# A minibinder against a melon Tf2-1 polyprotein

The target is transposon Tf2-1 polyprotein isoform X1 from Cucumis melo var. makuwa.

Target sequence, possibly a single domain: MEIPHQVWSDISIDFIDGLPKAKGCDVILVVVDRLSKYSHFFALKHPYTAKSVADIFVKEIVRLHGFPSSIVSDRDKIFLSHFWNELFKMAGTKLRRSIAYHLQSDGQTEVVNRGLETYLRCFCSERPREWILWLPWDEYWYNTTYQKALDMSPFQVVYGRKPPTLLSYGERKTSDSSVDEQLRERDVH

Starting binder sequence: MTVEELLEILREVLRKNKDKSFEERHMDFLTLWIIFTLENPNLSDEEMEKTMRKMRKVFKEEWFS

The predicted pose of the binder on its target:
């Protein structure tokens, strides 16, 4: 089976603001592969700049997945223009061929961002500002958790296998199958 | 999915998996929340916060009971 577009070729970026400050950070940069919905979450210090975001993007995304062909975001055009310029400075002439695409908003990313913000603010608020400590676990859980729209986890879409889990011992099944089973029994599609 | 269905499913998942660790049951909670938000994208921020507080209450009740 062929995927019409390569993973990590078309991505979206967005920002979750309004978080309580933790270790100087109060913003999350969310990077989503548009094909698989595989996501990376990065804590940012406020104020953040196009340069600081570009530095993280190159260090964490480009290092792992290469430069994408397109980036979509619903952030203002001035920020995005500066972001592209910083990426261009880091990539040199090769970036020009890779980033000659226009930017667009992604409504699915907005829904995910609202959900994550609500969870972080309302679930984590009883533990003082621990959201940043949970962020890598939240990323892991998001990427290994079943999504109805995908009929599997984002991890499975990208890697074609079930994720290695640190929470499983022996015959332990993933919690994804438990939630999915309950939803199918209720015919909530 | 309705809020009532969400809370009922959450209780059932937590009870079915009572032997799971906190991290594993937290994963079940987050999974269900993400599914609910994707199926109900037009809820107001206030409705989402109210629902999350209800889910949190159920999670605490089942975890500490």
């Amino acid at each position: 089976m062929e995927i019409p577009h390569q993973v990590w070729s078309d991505i979206s970026i967005d920002f979750i603001d309004g978080l309580p400050k933790a270790k100087g950070c109060d913003v999350i940069l969310v990077v989503v592969d548009r094909l698989s919905k595989y996501s990376h979450f990065f804590a940012l210090k406020h104020p953040y700049t196009a340069k600081s975001v570009a530095d993280i993007f190159v260090k964490e995304i480009v290092r792992l997945h290469g430069f994408p062909s397109s980036i979509v975001s619903d952030r203002d055009k001035i920020f995005l223009s500066h972001f592209w310029n910083e990426l261009f400075k880091m990539a040199g002439t090769k970036l020009r061929r890779s980033i000659a695409y226009h930017l667009q908003s992604d409504g699915q990313t907005e829904v995910v961002n609202r959900g994550l913000e609500t969870y972080l603010r309302c679930f984590c608020s009883e533990r003082p500002r621990e959201w940043i400590l949970w962020l890598p676990w939240d990323e892991y859980w998001y990427n290994t958790t079943y999504q109805k729209a995908l009929d599997m986890s984002p991890f499975q879409v990208v890697y074609g296998r079930k994720p290695p889990t640190l929470l499983s011992y022996g015959e332990r099944k993933t919690s994804d199958s438990s939630v999915d089973e309950q939803l199918r029994e209720r015919d909530v599609h | 999915m309705t809020v009532e269905e969400l809370l009922e499913i959450l209780r059932e998942v937590l009870r079915k998996n009572k032997d799971k660790s906190f991290e594993e049951r937290h994963m079940d909670f987050l999974t269900l929340w993400i599914i609910f938000t994707l199926e109900n994208p037009n809820l107001s921020d206030e409705e989402m916060e109210k629902t999350m507080r209800k889910m949190r209450k159920v999670f605490k009740e089942e975890w500490f009971s």

All structures here, and all judgments of whether a substitution strengthens, weakens or preserves binding, are computed rather than measured.

## The middle of helix 2 and the flanking helix 1

The first trial makes Met27→Lys in the starting binder, which serves as the reference until a better design replaces it. Met27, on helix 2, rests against the target's Trp141. Taken on its own, the substitution appears to disfavor predicted binding and is not kept. No reliable pose emerges, so it is only an inference that the starting interface accommodates a charge poorly here.

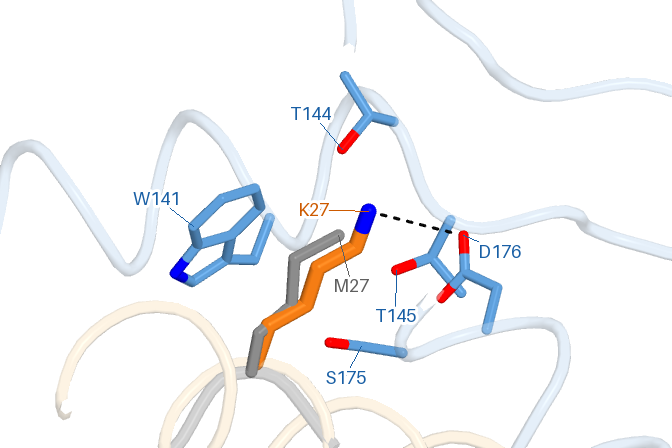
Met27→Lys, with the old side chain in gray, the new one in orange, and target residues including Trp141, Thr144 and Thr145 in blue. These views use one predicted model apiece and draw its polar contacts as dashes; the text counts only contacts that most of the models share.

Asp28→Leu replaces the next binder residue, which lies against the target's Ser175 and hydrogen-bonds to it. In terms of predicted binding, this presumably makes the binder far inferior to the reference. The complex cannot be modelled with confidence. Leucine may be costly because, in this arrangement, it presents a hydrocarbon to a polar neighbor.

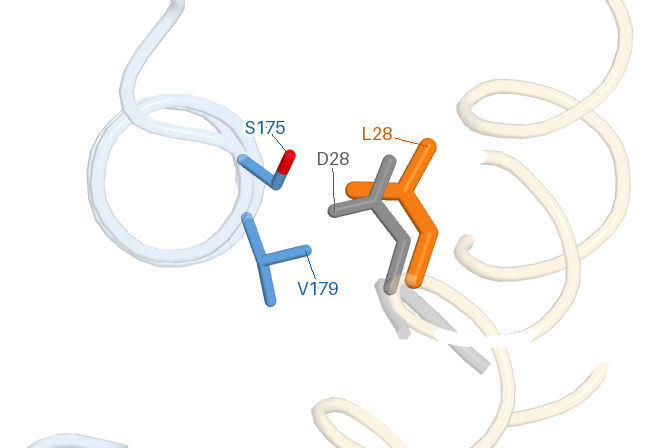
Asp28→Leu beside target Ser175 and Val179.

On helix 1, Ile9→Glu/Lys16→Arg changes an isoleucine that touches the target's Arg186 and a lysine that forms a salt bridge with its Glu181. Given this pair, binding is expected to be essentially unaltered, and the reference stays. The binder shifts, neither new residue holds a contact, and its Glu8, Val13 and Asn17 lose theirs. These helix 1 contacts therefore seem to contribute little.

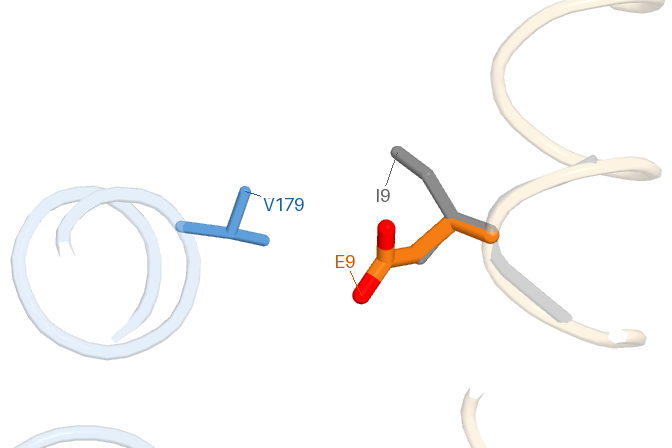
Ile9→Glu near target Val179, with the old binder superimposed on the new pose.

Asp28→Asn removes the charge from the binder's partner for target Ser175 while preserving its size. Think of it as neutral for predicted binding, and it is not retained. Asn28 leaves Ser175 for the target's Val179. Neither the charge nor that hydrogen bond looks essential, so leucine's difficulty more likely reflects its shape or lack of polarity in this setting.

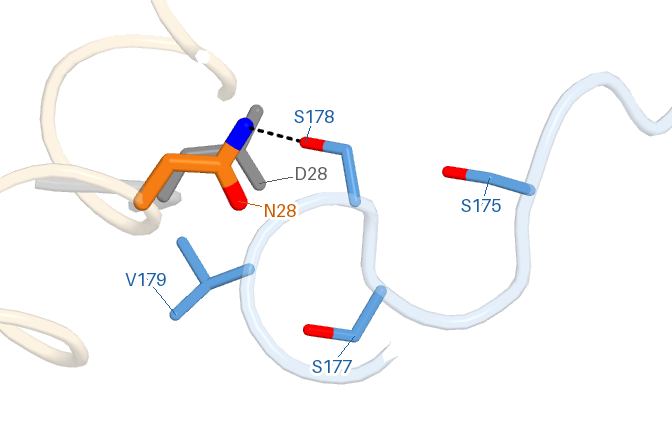
Asp28→Asn among target Ser175, Ser177, Ser178 and Val179.

## The contact faces of helices 2 and 3

Arg56→His alters a helix 3 residue that touches the target's Phe123, hydrogen-bonds to the backbone of its Cys122 and pairs with its Glu126. By itself, the substitution appears to disfavor binding in the model. Histidine touches Cys122 and Glu126 but makes neither polar bond, and Phe123 loses contact with binder positions 29, 56 and 59. Poorer coverage of that aromatic ring may account for the decline.

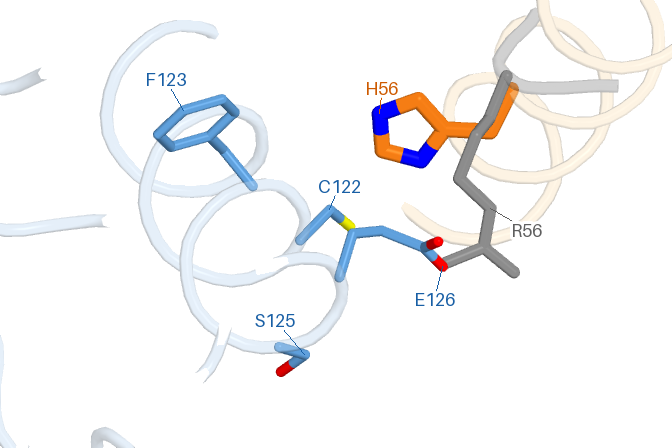
Arg56→His facing target Cys122, Phe123, Ser125 and Glu126.

Met27→Glu/Thr31→Ile changes the methionine on target Trp141 and a threonine that hydrogen-bonds to target Thr145 and touches Val179. As for modelled binding, the pair presumably leaves the binder inferior to the reference. There is no dependable pose to inspect. An acid against the tryptophan or the missing hydroxyl could be responsible, and the trial cannot separate them.

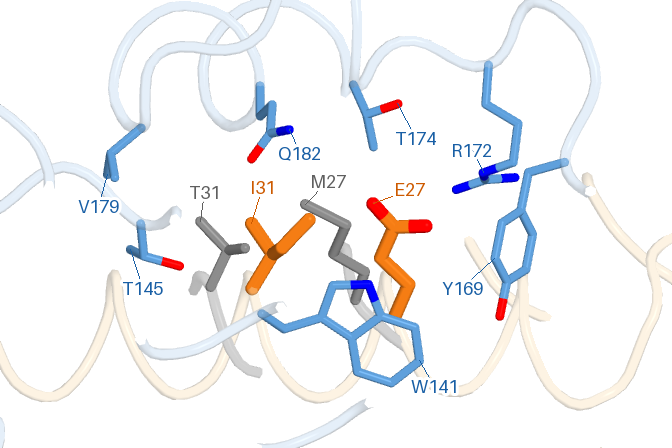
Met27→Glu/Thr31→Ile with target residues including Trp141, Thr145 and Val179.

In Thr37→Ile/Phe64→Asn, the threonine only grazes the target's Val111 and Gly115, while the phenylalanine has no lasting target contact. Given these substitutions, the model would expect improved binding, and both enter the reference. Ile37 settles against Val111 and Gly115, whereas Asn64 stays unengaged. A larger nonpolar side chain plausibly fills the space above the glycine, although neither substitution is tested alone.

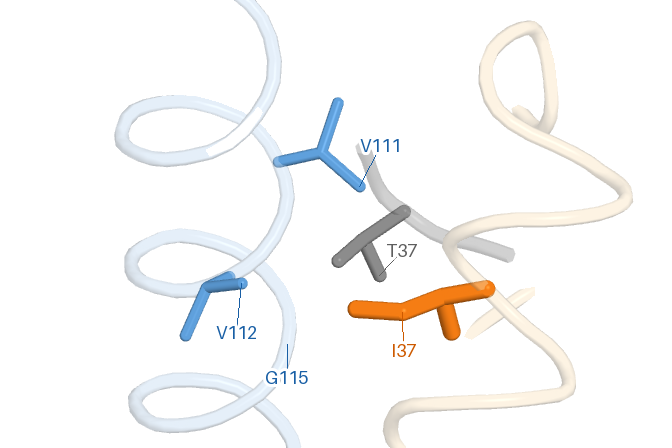
Thr37→Ile with target Val111, Val112 and Gly115.

Leu38→Val/Arg56→Asn shortens two binder side chains. Leu38 lies on the target's Gln108 and Val111, and Arg56 now bonds to the target's Phe123 backbone while still pairing with Glu126. The combination can be thought of as neutral for computed binding and is left behind. Val38 barely reaches the target, and Asn56 keeps only a contact with Glu126. The salt bridge seems dispensable, but the contacts do not explain why this pair is tolerated when His56 is not.

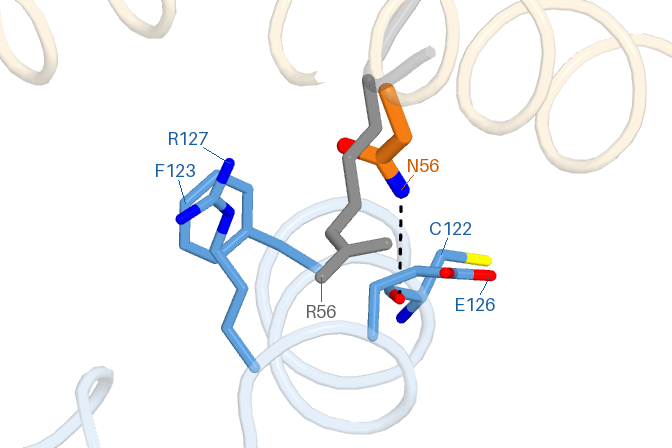
Arg56→Asn with target Cys122, Phe123, Glu126 and Arg127.

## Helix 1 and the start of helix 2

Ile9→Thr puts a small polar residue where the reference touches the target's Val179. Taken alone, it appears binding-neutral in the prediction and is not adopted. Thr9 has no persistent partner, though binder Glu24 picks up target Leu166 and binder Lys60 pairs with target Glu126. Position 9 again looks peripheral.

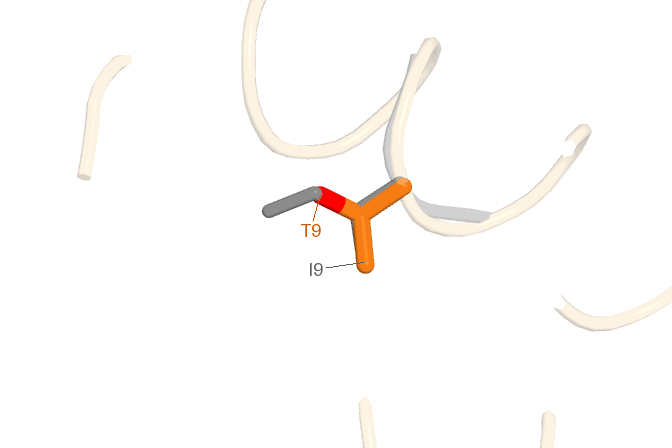
Ile9→Thr, with the old binder overlaid on the new pose and no target residue near enough to draw.

Val13→Gly removes a binder side chain that just brushes the target's Arg172. In terms of expected binding, the result is presumably on par with the reference, which stands. Glycine makes no stable contact and the pose moves, suggesting that little depends on this valine.

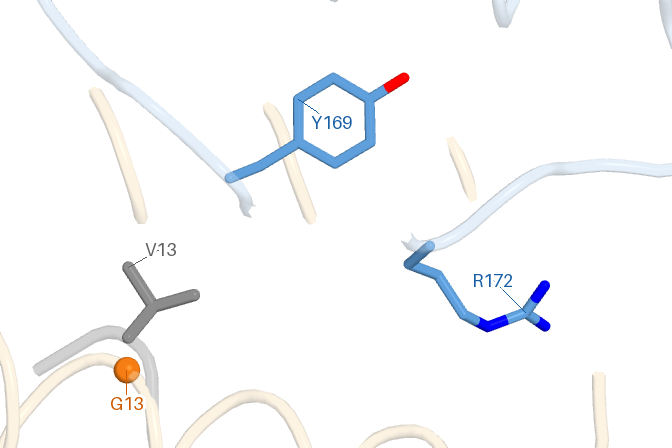
Val13→Gly near target Tyr169 and Arg172.

Glu23→Asp/Asp28→Glu changes the lengths of two binder acids, the first lying on the target's Trp134 and Trp137 and the second now skimming its Tyr169. Given this exchange, the model would expect diminished binding. Asp23 retains only Trp134, and Glu28 meets the target's Val179. Reduced reach across the tryptophans or a poorer fit at position 28 could be the cause, and new helix 1 contacts evidently do not compensate.

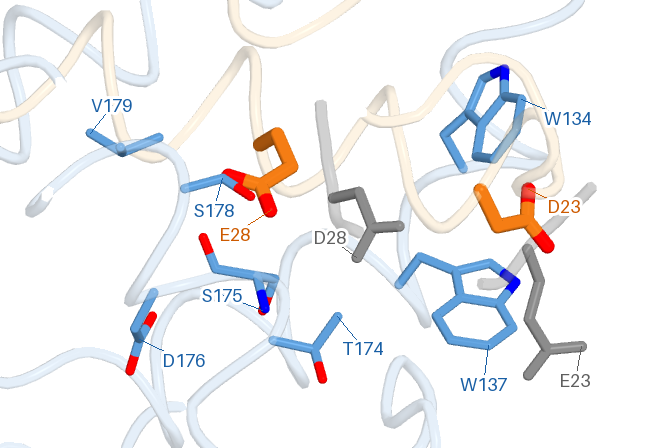
Glu23→Asp/Asp28→Glu with target residues including Trp134, Trp137, Ser175 and Val179.

## Around the target's Tyr119, Phe123 and Trp141

Arg56→Phe puts an aromatic ring in place of the binder arginine that bonds to the target's Phe123 backbone and Glu126. Think of it as an upgrade to predicted binding, and it joins the reference. Phe56 lies against the target's Tyr119, Cys122, Phe123 and Glu126. The pose adjusts, bringing binder Glu23 and His26 onto target Trp141, while binder Lys60 takes over the salt bridge. This largely nonpolar patch probably gains more from a broad ring than from arginine's polar bonds.

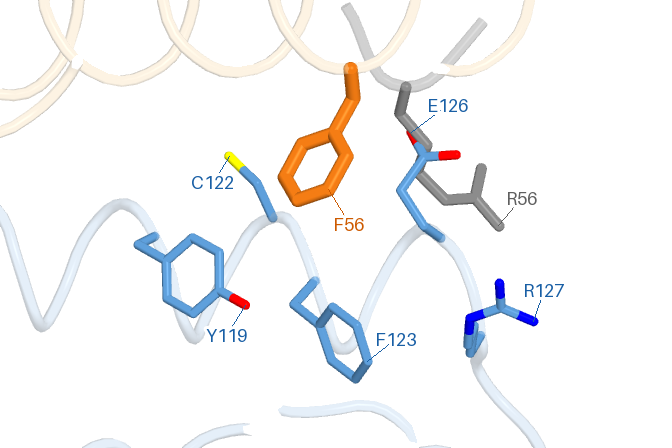
Arg56→Phe with target Tyr119, Cys122, Phe123, Glu126 and Arg127.

Ile9→Leu/Met27→Lys is made with Ile9 now free of the target and Met27 only loosely touching its Trp141, Thr144 and Thr145. Taken together, the substitutions appear to favor modelled binding, and both are carried forward. Leu9 remains unengaged, while Lys27 lies along Trp141 and hydrogen-bonds to Thr144. Lysine offers a hydrocarbon stem for the ring and an amine for the threonine, making it the likelier contributor, though this is not isolated. Since it fares worse in the starting binder, its value probably depends on the altered pose.

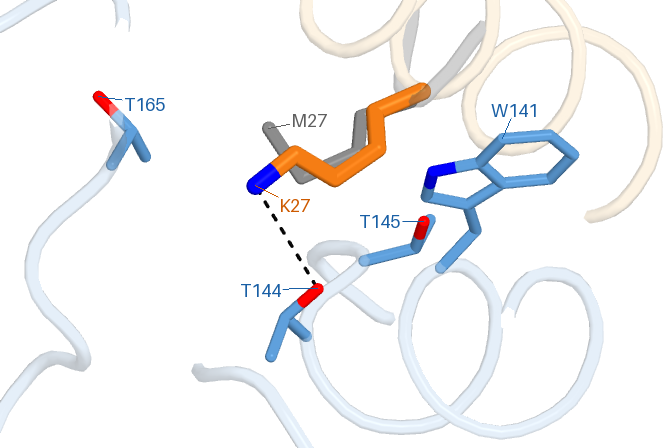
Met27→Lys with target Trp141, Thr144, Thr145 and Thr165.

Arg25→Gln/Asp28→Leu changes two binder residues that have no regular target partner in this reference. For predicted binding, the pair presumably puts the binder level with the reference, and it is not kept. Neither new residue engages the target. Leu28, so costly earlier, is probably tolerated because its position has moved out of the interface.

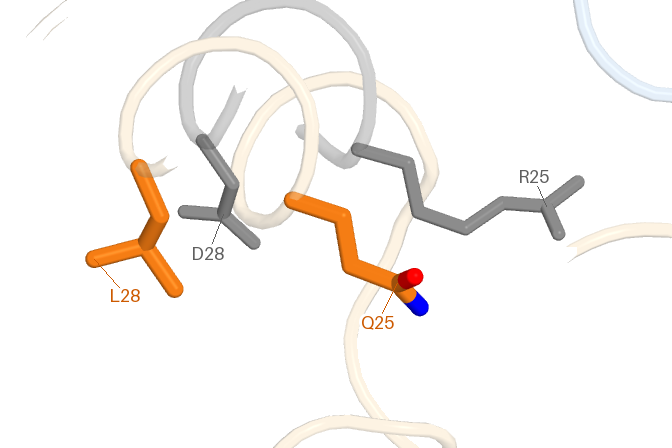
Arg25→Gln/Asp28→Leu, with no target residue within drawing range.

Glu23→Lys/Leu30→Glu reverses a binder charge in light contact with the target's Tyr140, Trp141, Thr165 and Leu166, and replaces a leucine seated among its Tyr119, Trp141 and Thr145. Given both changes, binding is expected to be greatly diminished. Lys23 reaches the target's Trp134, Trp137 and Trp141. Glu30 hydrogen-bonds to Tyr119 but sits close to the target's Asp138. Burying a carboxylate among aromatic rings near another acid is the likely penalty, although Lys23 may share the blame.

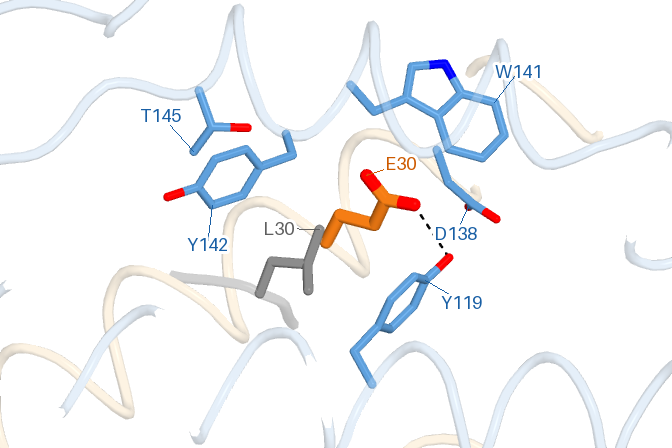
Leu30→Glu among target Tyr119, Asp138, Trp141, Tyr142 and Thr145.

## The loop at target Arg114 and the helices on either side

Arg25→Gln/Leu43→Ala combines a change at a noncontacting binder position with one in the loop, where the backbone of Leu43 hydrogen-bonds to the target's Arg114. Regard the pair as neutral for computed binding, leaving the reference unchanged. Ala43 preserves the bond, and the backbone of binder Pro41 also engages Arg114. A main-chain interaction plausibly has little need of the leucine side chain.

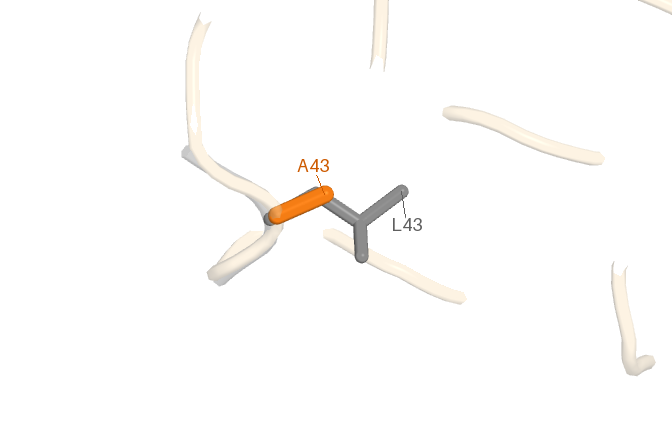
Leu43→Ala, with no target residue close enough to show.

Lys27→Arg/Phe56→Leu changes the binder's lysine on target Trp141 and Thr144 and its phenylalanine on target Tyr119, Cys122, Phe123 and Glu126. Taken as a pair, these appear to disfavor predicted binding. Arg27 touches Thr144 but loses the hydrogen bond and the tryptophan, while Leu56 reaches only Cys122 and Phe123. Conserving charge and hydrophobicity apparently does not conserve fit, though either substitution could dominate.

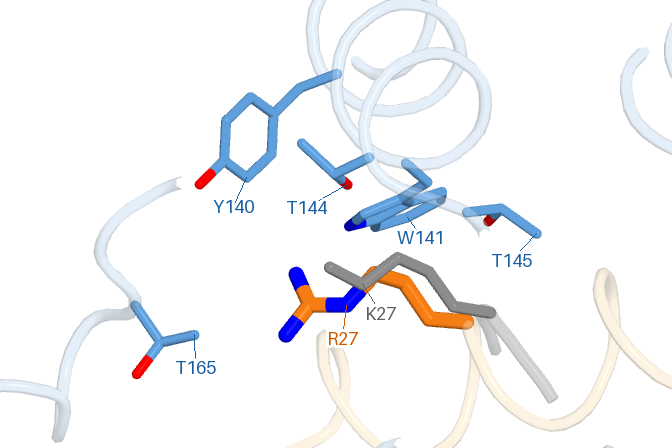
Lys27→Arg with target Tyr140, Trp141, Thr144, Thr145 and Thr165.

Leu43→Ala alone trims the loop residue whose backbone meets the target's Arg114. In terms of modelled binding, it presumably leaves the binder on par with the reference, and leucine stays. The backbone bond survives, with small rearrangements around the target's Val111 and Val112, again suggesting that the main chain does the work.

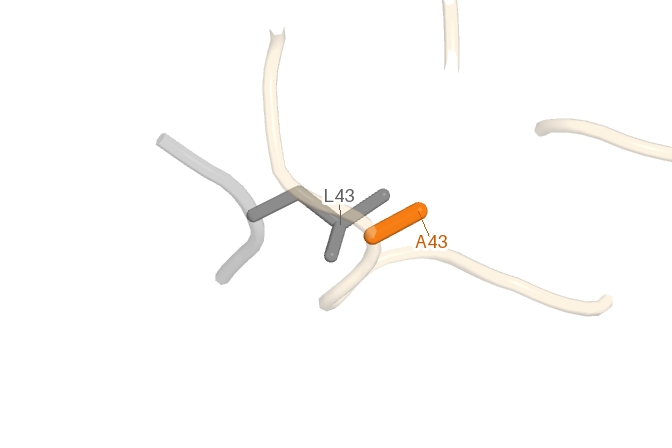
Leu43→Ala as a single substitution, with no target residue near enough to appear.

## The interface as a whole

The best design carries Ile9→Leu/Met27→Lys/Thr37→Ile/Arg56→Phe/Phe64→Asn. It is predicted to bind far better than the starting binder, with a confidently modelled interface.

Final binder sequence: MTVEELLELLREVLRKNKDKSFEERHKDFLTLWIIFILENPNLSDEEMEKTMRKMFKVFKEEWNS

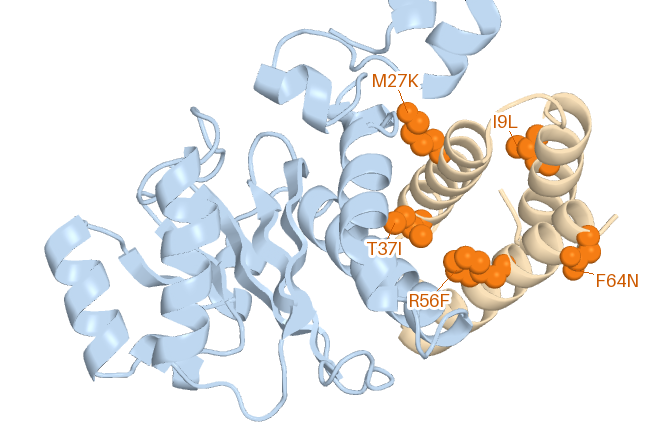
The whole final complex, with the target in pale blue, the binder in pale orange and side chains that differ from the start as orange spheres.

The predictions favor a binder that covers the target's aromatic and nonpolar surface with helices 2 and 3. The binder's His26, Phe29, Leu30 and Met52 gather around target Tyr119, while its Trp33, Ile37 and Leu38 cover the target helix from Gln108 to Thr118. The clearest preference is for phenylalanine at binder position 56. Paired substitutions also point to a nonpolar residue at 30, isoleucine at 37 and, once the pose allows it, lysine at 27 to span the target's Trp141 and Thr144.

Polar contacts complete the modelled site: binder Asp45 and the backbone at 43 hold target Arg114, and binder Lys60 pairs with target Glu126. Binder positions 9, 13, 16, 25 and 43 tolerate the changes tried. The predictions argue against histidine at 56, against leucine at 28 while that position faces target Ser175, and probably against an acid at 30 beside target Asp138. At positions 27 and 28 especially, they favor choosing the side chain for the pose the binder currently adopts.